Target, a DUF4242 domain-containing protein from Sphingobacteriaceae: MENFPELNDSQVVLLRADVNTGHILDEEFNLAINEHQKVFTLFDAAEAALLFAKEILSKNPKVECVIYKKGRTMLYHITPENVHL

Starting minibinder, 93 residues: NLGPKTEEEAVRLLKIMVYSLLRSIIPPDSEQAKEEAEQFKKEAKDILEVFDKASPEEREEIRSALEKIIEKYKGYEDSPIYKLAKALLEKLQ

Predicted complex (target, then binder):
Amino acid sequence: MENFPELNDSQVVLLRADVNTGHILDEEFNLAINEHQKVFTLFDAAEAALLFAKEILSKNPKVECVIYKKGRTMLYHITPENVHL
Amino acid sequence: NLGPKTEEEAVRLLKIMVYSLLRSIIPPDSEQAKEEAEQFKKEAKDILEVFDKASPEEREEIRSALEKIIEKYKGYEDSPIYKLAKALLEKLQ
Repeated sequence: MENFPELNDSQVVLLRADVNTGHILDEEFNLAINEHQKVFTLFDAAEAALLFAKEILSKNPKVECVIYKKGRTMLYHITPENVHL
Repeated sequence: NLGPKTEEEAVRLLKIMVYSLLRSIIPPDSEQAKEEAEQFKKEAKDILEVFDKASPEEREEIRSALEKIIEKYKGYEDSPIYKLAKALLEKLQ
């Protein structure tokens, strides 16, 4: 079981999804079908999470990422179409 | 800025949002639940304006995930998360 962490004002969380379906992937890029799979990756700053997401997509363009800040506010939806921006 | 919201991207994004919520542990009557439900509703509102071209299969997938959220919060019907999932189900019918 994985908690959506209670974030402070600077922290963010990143999660991965299959670019074709929107299905959530774990940190190993496997389809998340069990509650034991880790899907949330915590960062202390949005800039770090954004760089991490761009690195993921540079190596695996079949993945998209979403980055949330405190309160589940979606800051970024990083896709192959917008990753260079 | 959330990035582009073509109809295809909006459907994927709504699925991501709902699945993310389903995988989360949120204390049902907490301030976190209230804050996150309000934010979800605000972000989903824009997405739902372009959602009407989602396939019946994709609509059913999202409805099924929302029903799982409702079941997870059974007994906590005053929870902002329970209320959010019910409201979304009504809008997606």

The site combined strand residues of the target, including A17, E64, V66, R72 and M74, with neighbouring loops. The binder laid helix 1 across this surface, while helix 2 met the target from G71 to M74. All structures and binding outcomes described here were computed rather than measured. Each design was made from, and compared with, the best one so far, called the reference.

## Design 1: I16V/E36S

When introduced into this binder, I16V/E36S was predicted to impair binding severely. In the reference, I16 of helix 1 rested against target A17, G22, E64 and V66, and E36 of helix 2 formed a salt bridge with target R72. The changes shortened a hydrophobic side chain and removed a charge. No reliable complex emerged, and this design alone could not separate their effects.

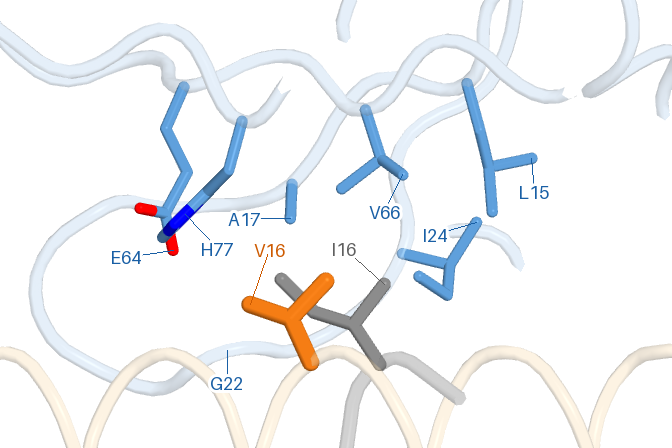
I16V, with the old side chain in gray, the new one in orange and target residues, including A17, E64 and V66, in blue. Each close-up shows one of several predicted models, with close polar atoms joined by dashes; some don't hold up in repeat predictions, and the text doesn't count them.

## Design 2: I16V

According to the prediction, I16V alone made the binder far worse at holding the target. Valine is just one carbon smaller than isoleucine, yet the binder could no longer be placed with confidence. The full reach of I16 toward target A17 and V66 may have been needed, although valine's lower helix propensity could also have contributed.

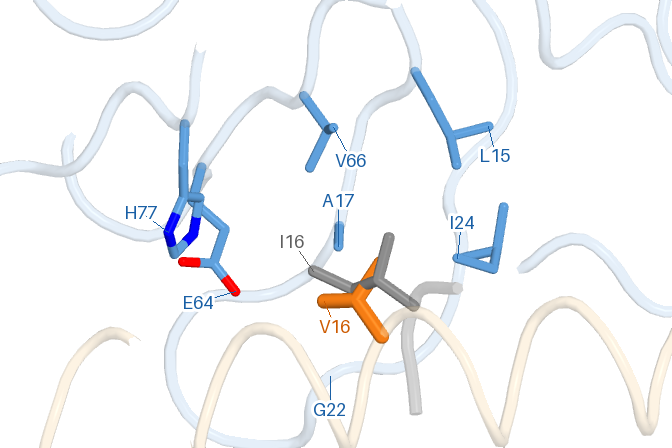
I16V beside target A17, G22, E64 and V66.

## Design 3: L13F/R23A

Predicted affinity following L13F/R23A turned out much lower. On helix 1, L13 had lain against target M74 and H77, while R23 had touched target A32 and V39 and hydrogen-bonded to the backbone of N34 and Q37. Crowding by the ring or loss of the arginine's contacts might have been responsible, but there was no dependable structure to consult.

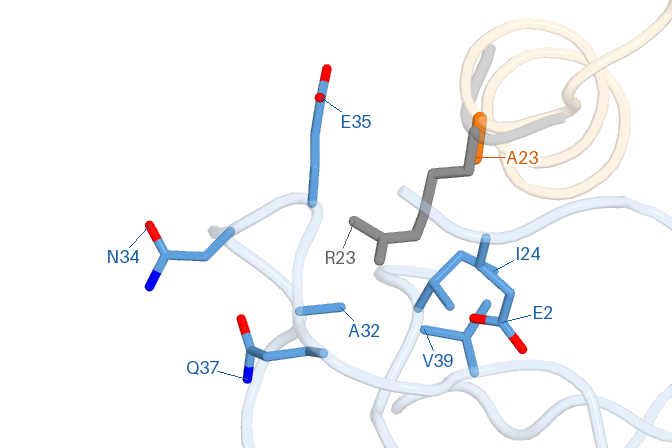
R23A, laid onto the earlier design's pose, near target A32, N34, Q37 and V39.

## Design 4: L2V/K15Y

The computed consequence of L2V/K15Y was greatly weakened binding. L2, in the binder's opening loop, had touched target M74, and K15 of helix 1 had donated a hydrogen bond to the backbone of target T21. A rigid tyrosine would not easily imitate that flexible donor, but the binding mode was uncertain and neither change was isolated.

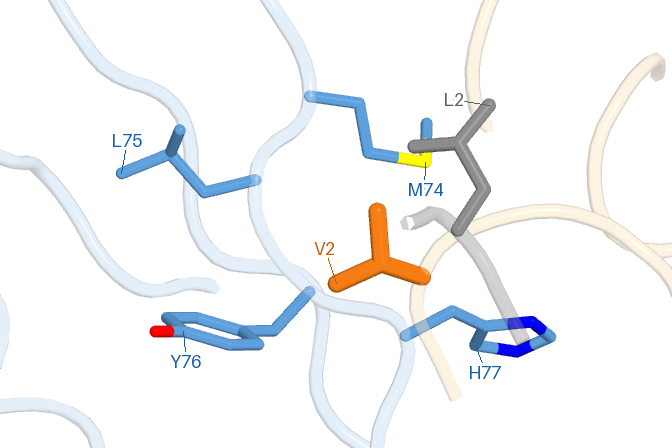
L2V, superimposed on the earlier design's pose, with target M74, L75, Y76 and H77.

## Design 5: S20V/Q32E

The S20V/Q32E variant was expected to bind much more strongly. On helix 1, S20 had hydrogen-bonded to target R72, whereas V20 nestled against target F4, Y68 and R72. On helix 2, Q32 had only grazed target F4 and P5, whereas E32 formed a salt bridge with R72, despite lying near the like-charged target E6. Binder E9 also gained a hydrogen bond to target H77.

A nonpolar group beside aromatic rings and a carboxylate beside arginine were both plausible sources of the gain. The pair was carried forward as the new reference.

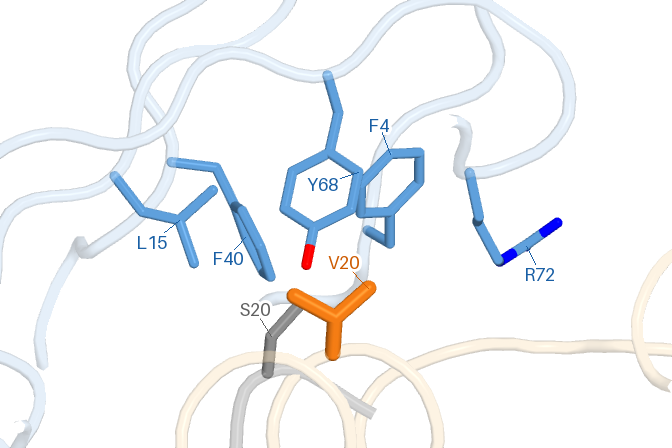
S20V among target F4, L15, F40, Y68 and R72.

## Design 6: L2N/Q39Y

According to the prediction, the L2N/Q39Y variant bound the target worse than the reference. Binder position 2 had no persistent contact before or after. On helix 2, Y39 kept the glutamine's contact with target T73 and added a hydrogen bond to the backbone of target M74. However, binder E43 lost its own bond to that backbone, and binder R12 lost its packing against target E64, so the new bond may have come at the expense of existing contacts.

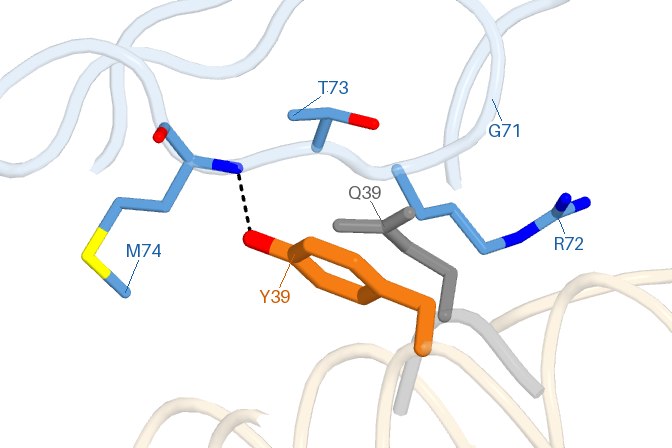
Q39Y alongside target G71, R72, T73 and M74.

## Design 7: L21Y

Introducing L21Y impaired modelled binding. L21 of helix 1 had made no lasting contact with the target, and the tyrosine merely brushed target R72. The same contacts of binder R12 and E43 disappeared as in the preceding design, suggesting that the larger ring disturbed the binder's seating while offering little in return.

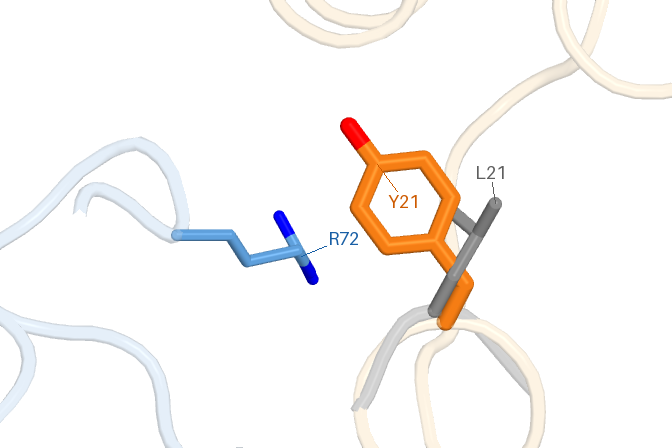
L21Y near target R72.

## Design 8: S79K

In the prediction, S79K made the binder neither appreciably better nor worse at holding the target. Neither serine nor lysine engaged the target from this loop position, which probably explained the indifference. The change was not retained.

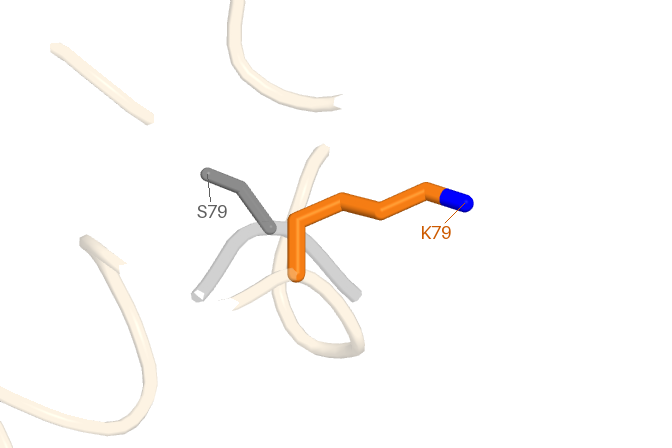
S79K, with no target residue close enough to be drawn.

## Design 9: R23F/I26A

Computed affinity after R23F/I26A was far lower. In the current reference, binder R23 hydrogen-bonded to the backbone of target E2, paired its own backbone with that of target F4, and leaned on target F40. I26, in the following binder loop, touched target R72. The variant gave no trustworthy complex. Phenylalanine's lack of a side-chain donor and alanine's short reach were both possible causes.

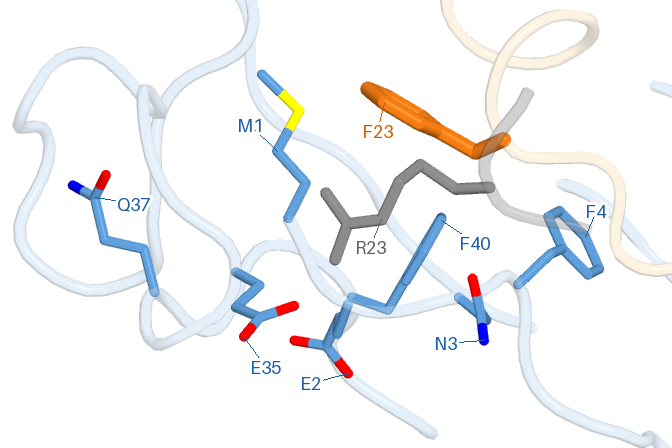
R23F with target M1, E2, N3, F4 and F40.

## Design 10: R12K/E36R

The predicted result of R12K/E36R was sharply weakened binding. R12 of helix 1 had stretched along the target loop from V19 to G22, bonding to the V19 backbone and forming a salt bridge with target E64. Lysine kept the charge but lacked arginine's broad array of donors. E36R, meanwhile, replaced a salt-bridge partner of target R72 with a like charge. Either could have accounted for the absence of a well-defined complex.

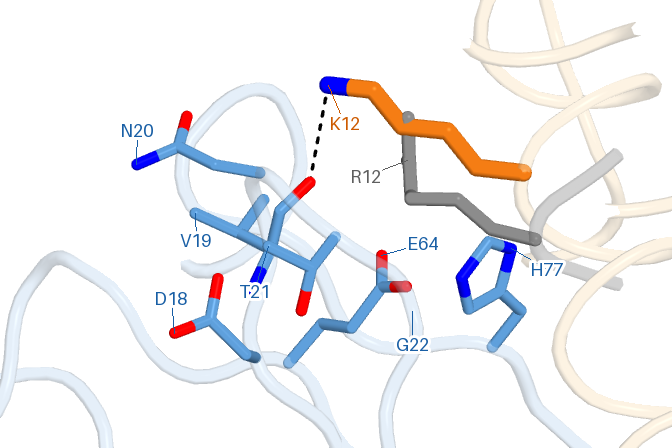
R12K beside target V19, N20, T21, G22 and E64.

## Design 11: L2T/S24Y

The L2T/S24Y variant was expected to bind far less strongly. The local contacts of these two loop positions did not explain this: T2 newly reached target M74, L75 and Y76, while Y24 hydrogen-bonded to target R72, as serine had, and also touched target F4. Elsewhere, binder E9 and R23 lost hydrogen bonds to target H77 and E2, respectively, and binder Y19 left target V39, hinting at an unfavorable shift of the interface.

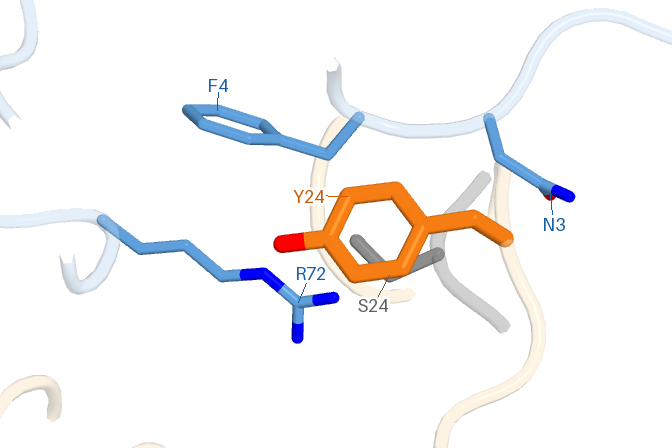
S24Y near target N3, F4 and R72, with the old binder laid onto the new pose.

## Design 12: S24D

As modelled, the S24D variant bound much worse than the reference. Binder S24 had touched and hydrogen-bonded to target R72, so aspartate might have supplied a salt bridge. Instead, no convincing arrangement was found. The contacts gave no explanation, although a preference for a small, neutral residue would fit both replacements tried here.

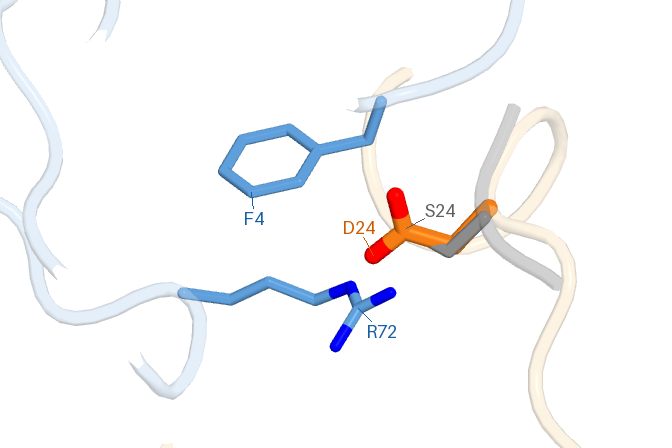
S24D, placed on the earlier design's pose, beside target F4 and R72.

## Design 13: R23Q

Once introduced, R23Q improved predicted binding. The glutamine preserved the backbone pairing with target F4 and the contact with target F40, gave up the bond to target E2, and added packing against target M1. A shorter, uncharged but still polar side chain apparently fitted the target's N-terminal segment better. This design became the reference.

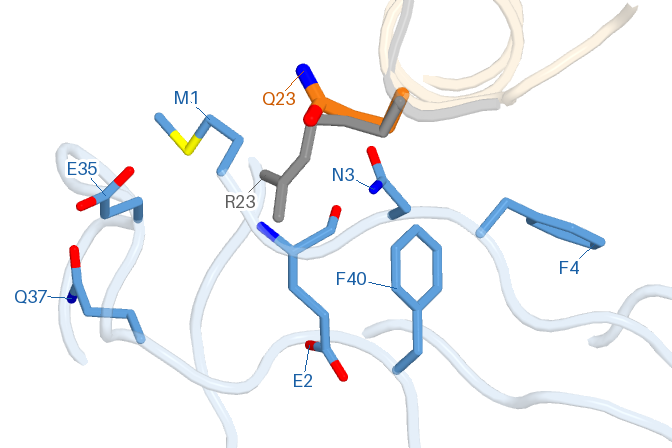
R23Q against target M1, E2, F4 and F40.

## Design 14: V20L/E43S

Modelled affinity following V20L/E43S fell steeply. Where V20 had met target F4 and Y68, leucine met target L15, F40 and Y68, and its backbone bonded to target R72. On helix 2, serine lost the hydrogen bond from E43 to the backbone of target M74. Distant contacts changed too, with binder E9 losing its bond to target H77. The longer leucine may have displaced helix 1, or the missing glutamate may have loosened helix 2.

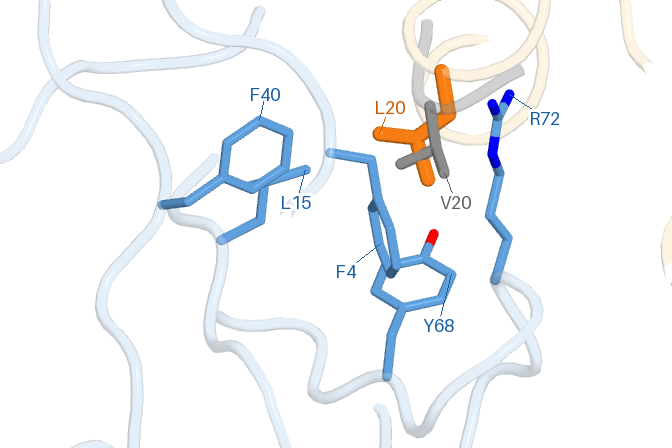
V20L amid target F4, L15, F40, Y68 and R72.

## Design 15: E9M/L13V

The consequence of E9M/L13V was a large loss of predicted binding. On helix 1, E9 had hydrogen-bonded to target H77, and L13 had covered target M74 and H77. Methionine is a poor hydrogen-bond partner and valine reaches less far than leucine, so either might have undermined this patch. The complex was too uncertain to show new contacts.

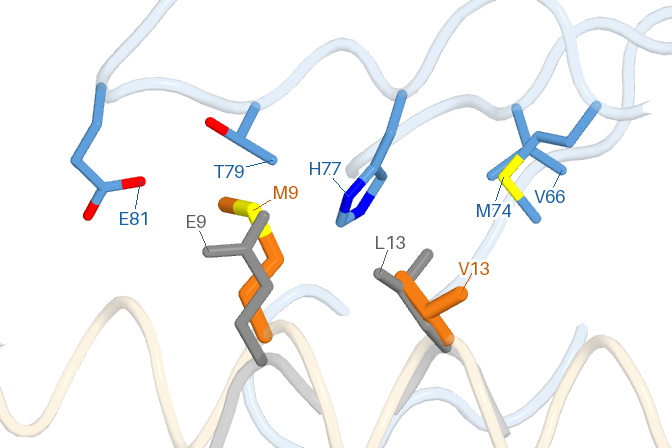
L13V and E9M, overlaid on the earlier design's pose, with target V66, M74, H77, T79 and E81.

## Design 16: Y19F/E36V

According to the prediction, the Y19F/E36V variant bound better than the reference. On helix 1, Y19 had touched target I24 and V39, and F19 additionally reached target M1, L15 and F40. Removing the hydroxyl plausibly let the ring settle into these nonpolar surroundings. V36 lay against target R72, as E36 had, and the glutamate had no longer formed a salt bridge in the reference. Binder V20 also gained contact with target L15, and binder Q23 bonded to the backbone of target E2. Both changes were kept, their separate contributions unresolved.

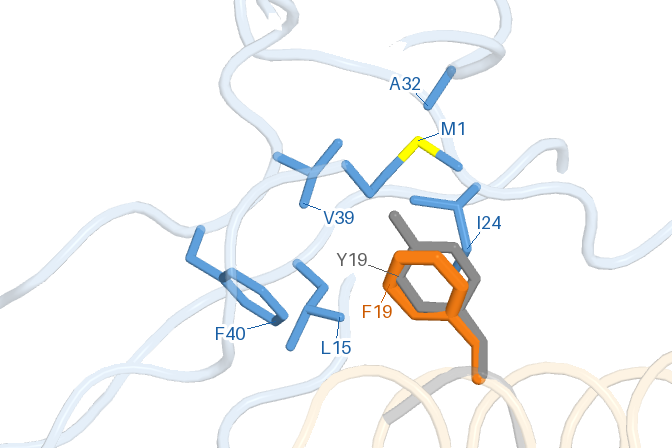
Y19F surrounded by target M1, L15, I24, V39 and F40.

## What the predictions favored

Design 16 was the best overall. It carried Y19F/S20V/R23Q/Q32E/E36V and had a confidently modelled interface, with predicted binding far better than at the start.

Final sequence: NLGPKTEEEAVRLLKIMVFVLLQSIIPPDSEEAKEVAEQFKKEAKDILEVFDKASPEEREEIRSALEKIIEKYKGYEDSPIYKLAKALLEKLQ

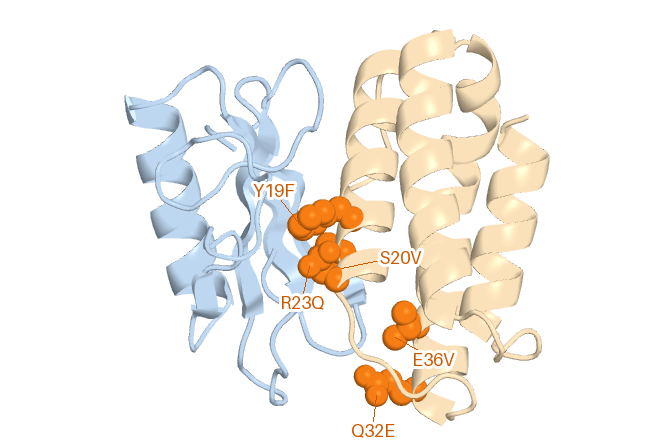
The whole final complex, with the target in pale blue, the binder in pale orange and side chains that differ from the start as orange spheres.

The predictions favored a closely fitted hydrophobic face on binder helix 1: leucine at 13 against target M74 and H77, isoleucine at 16 against target A17 and V66, phenylalanine at 19 among target L15, I24 and F40, and valine at 20 beside target F4 and Y68.

Polar binder residues framed that face. E9 met target H77, R12 met target E64, K15 met target T21, Q23 followed the target's N-terminal backbone, and S24 bonded to target R72. From helix 2, E43 reached the backbone of target M74, while position 36 needed no negative charge.

The clearest evidence, from single changes, favored glutamine over arginine at 23 and argued against valine at 16, tyrosine at 21 and aspartate at 24. Paired changes cautioned, less specifically, against resizing L13, enlarging V20, replacing the polar anchors or putting a positive charge beside target R72. Added local contacts were not favored when established hydrogen bonds were lost elsewhere.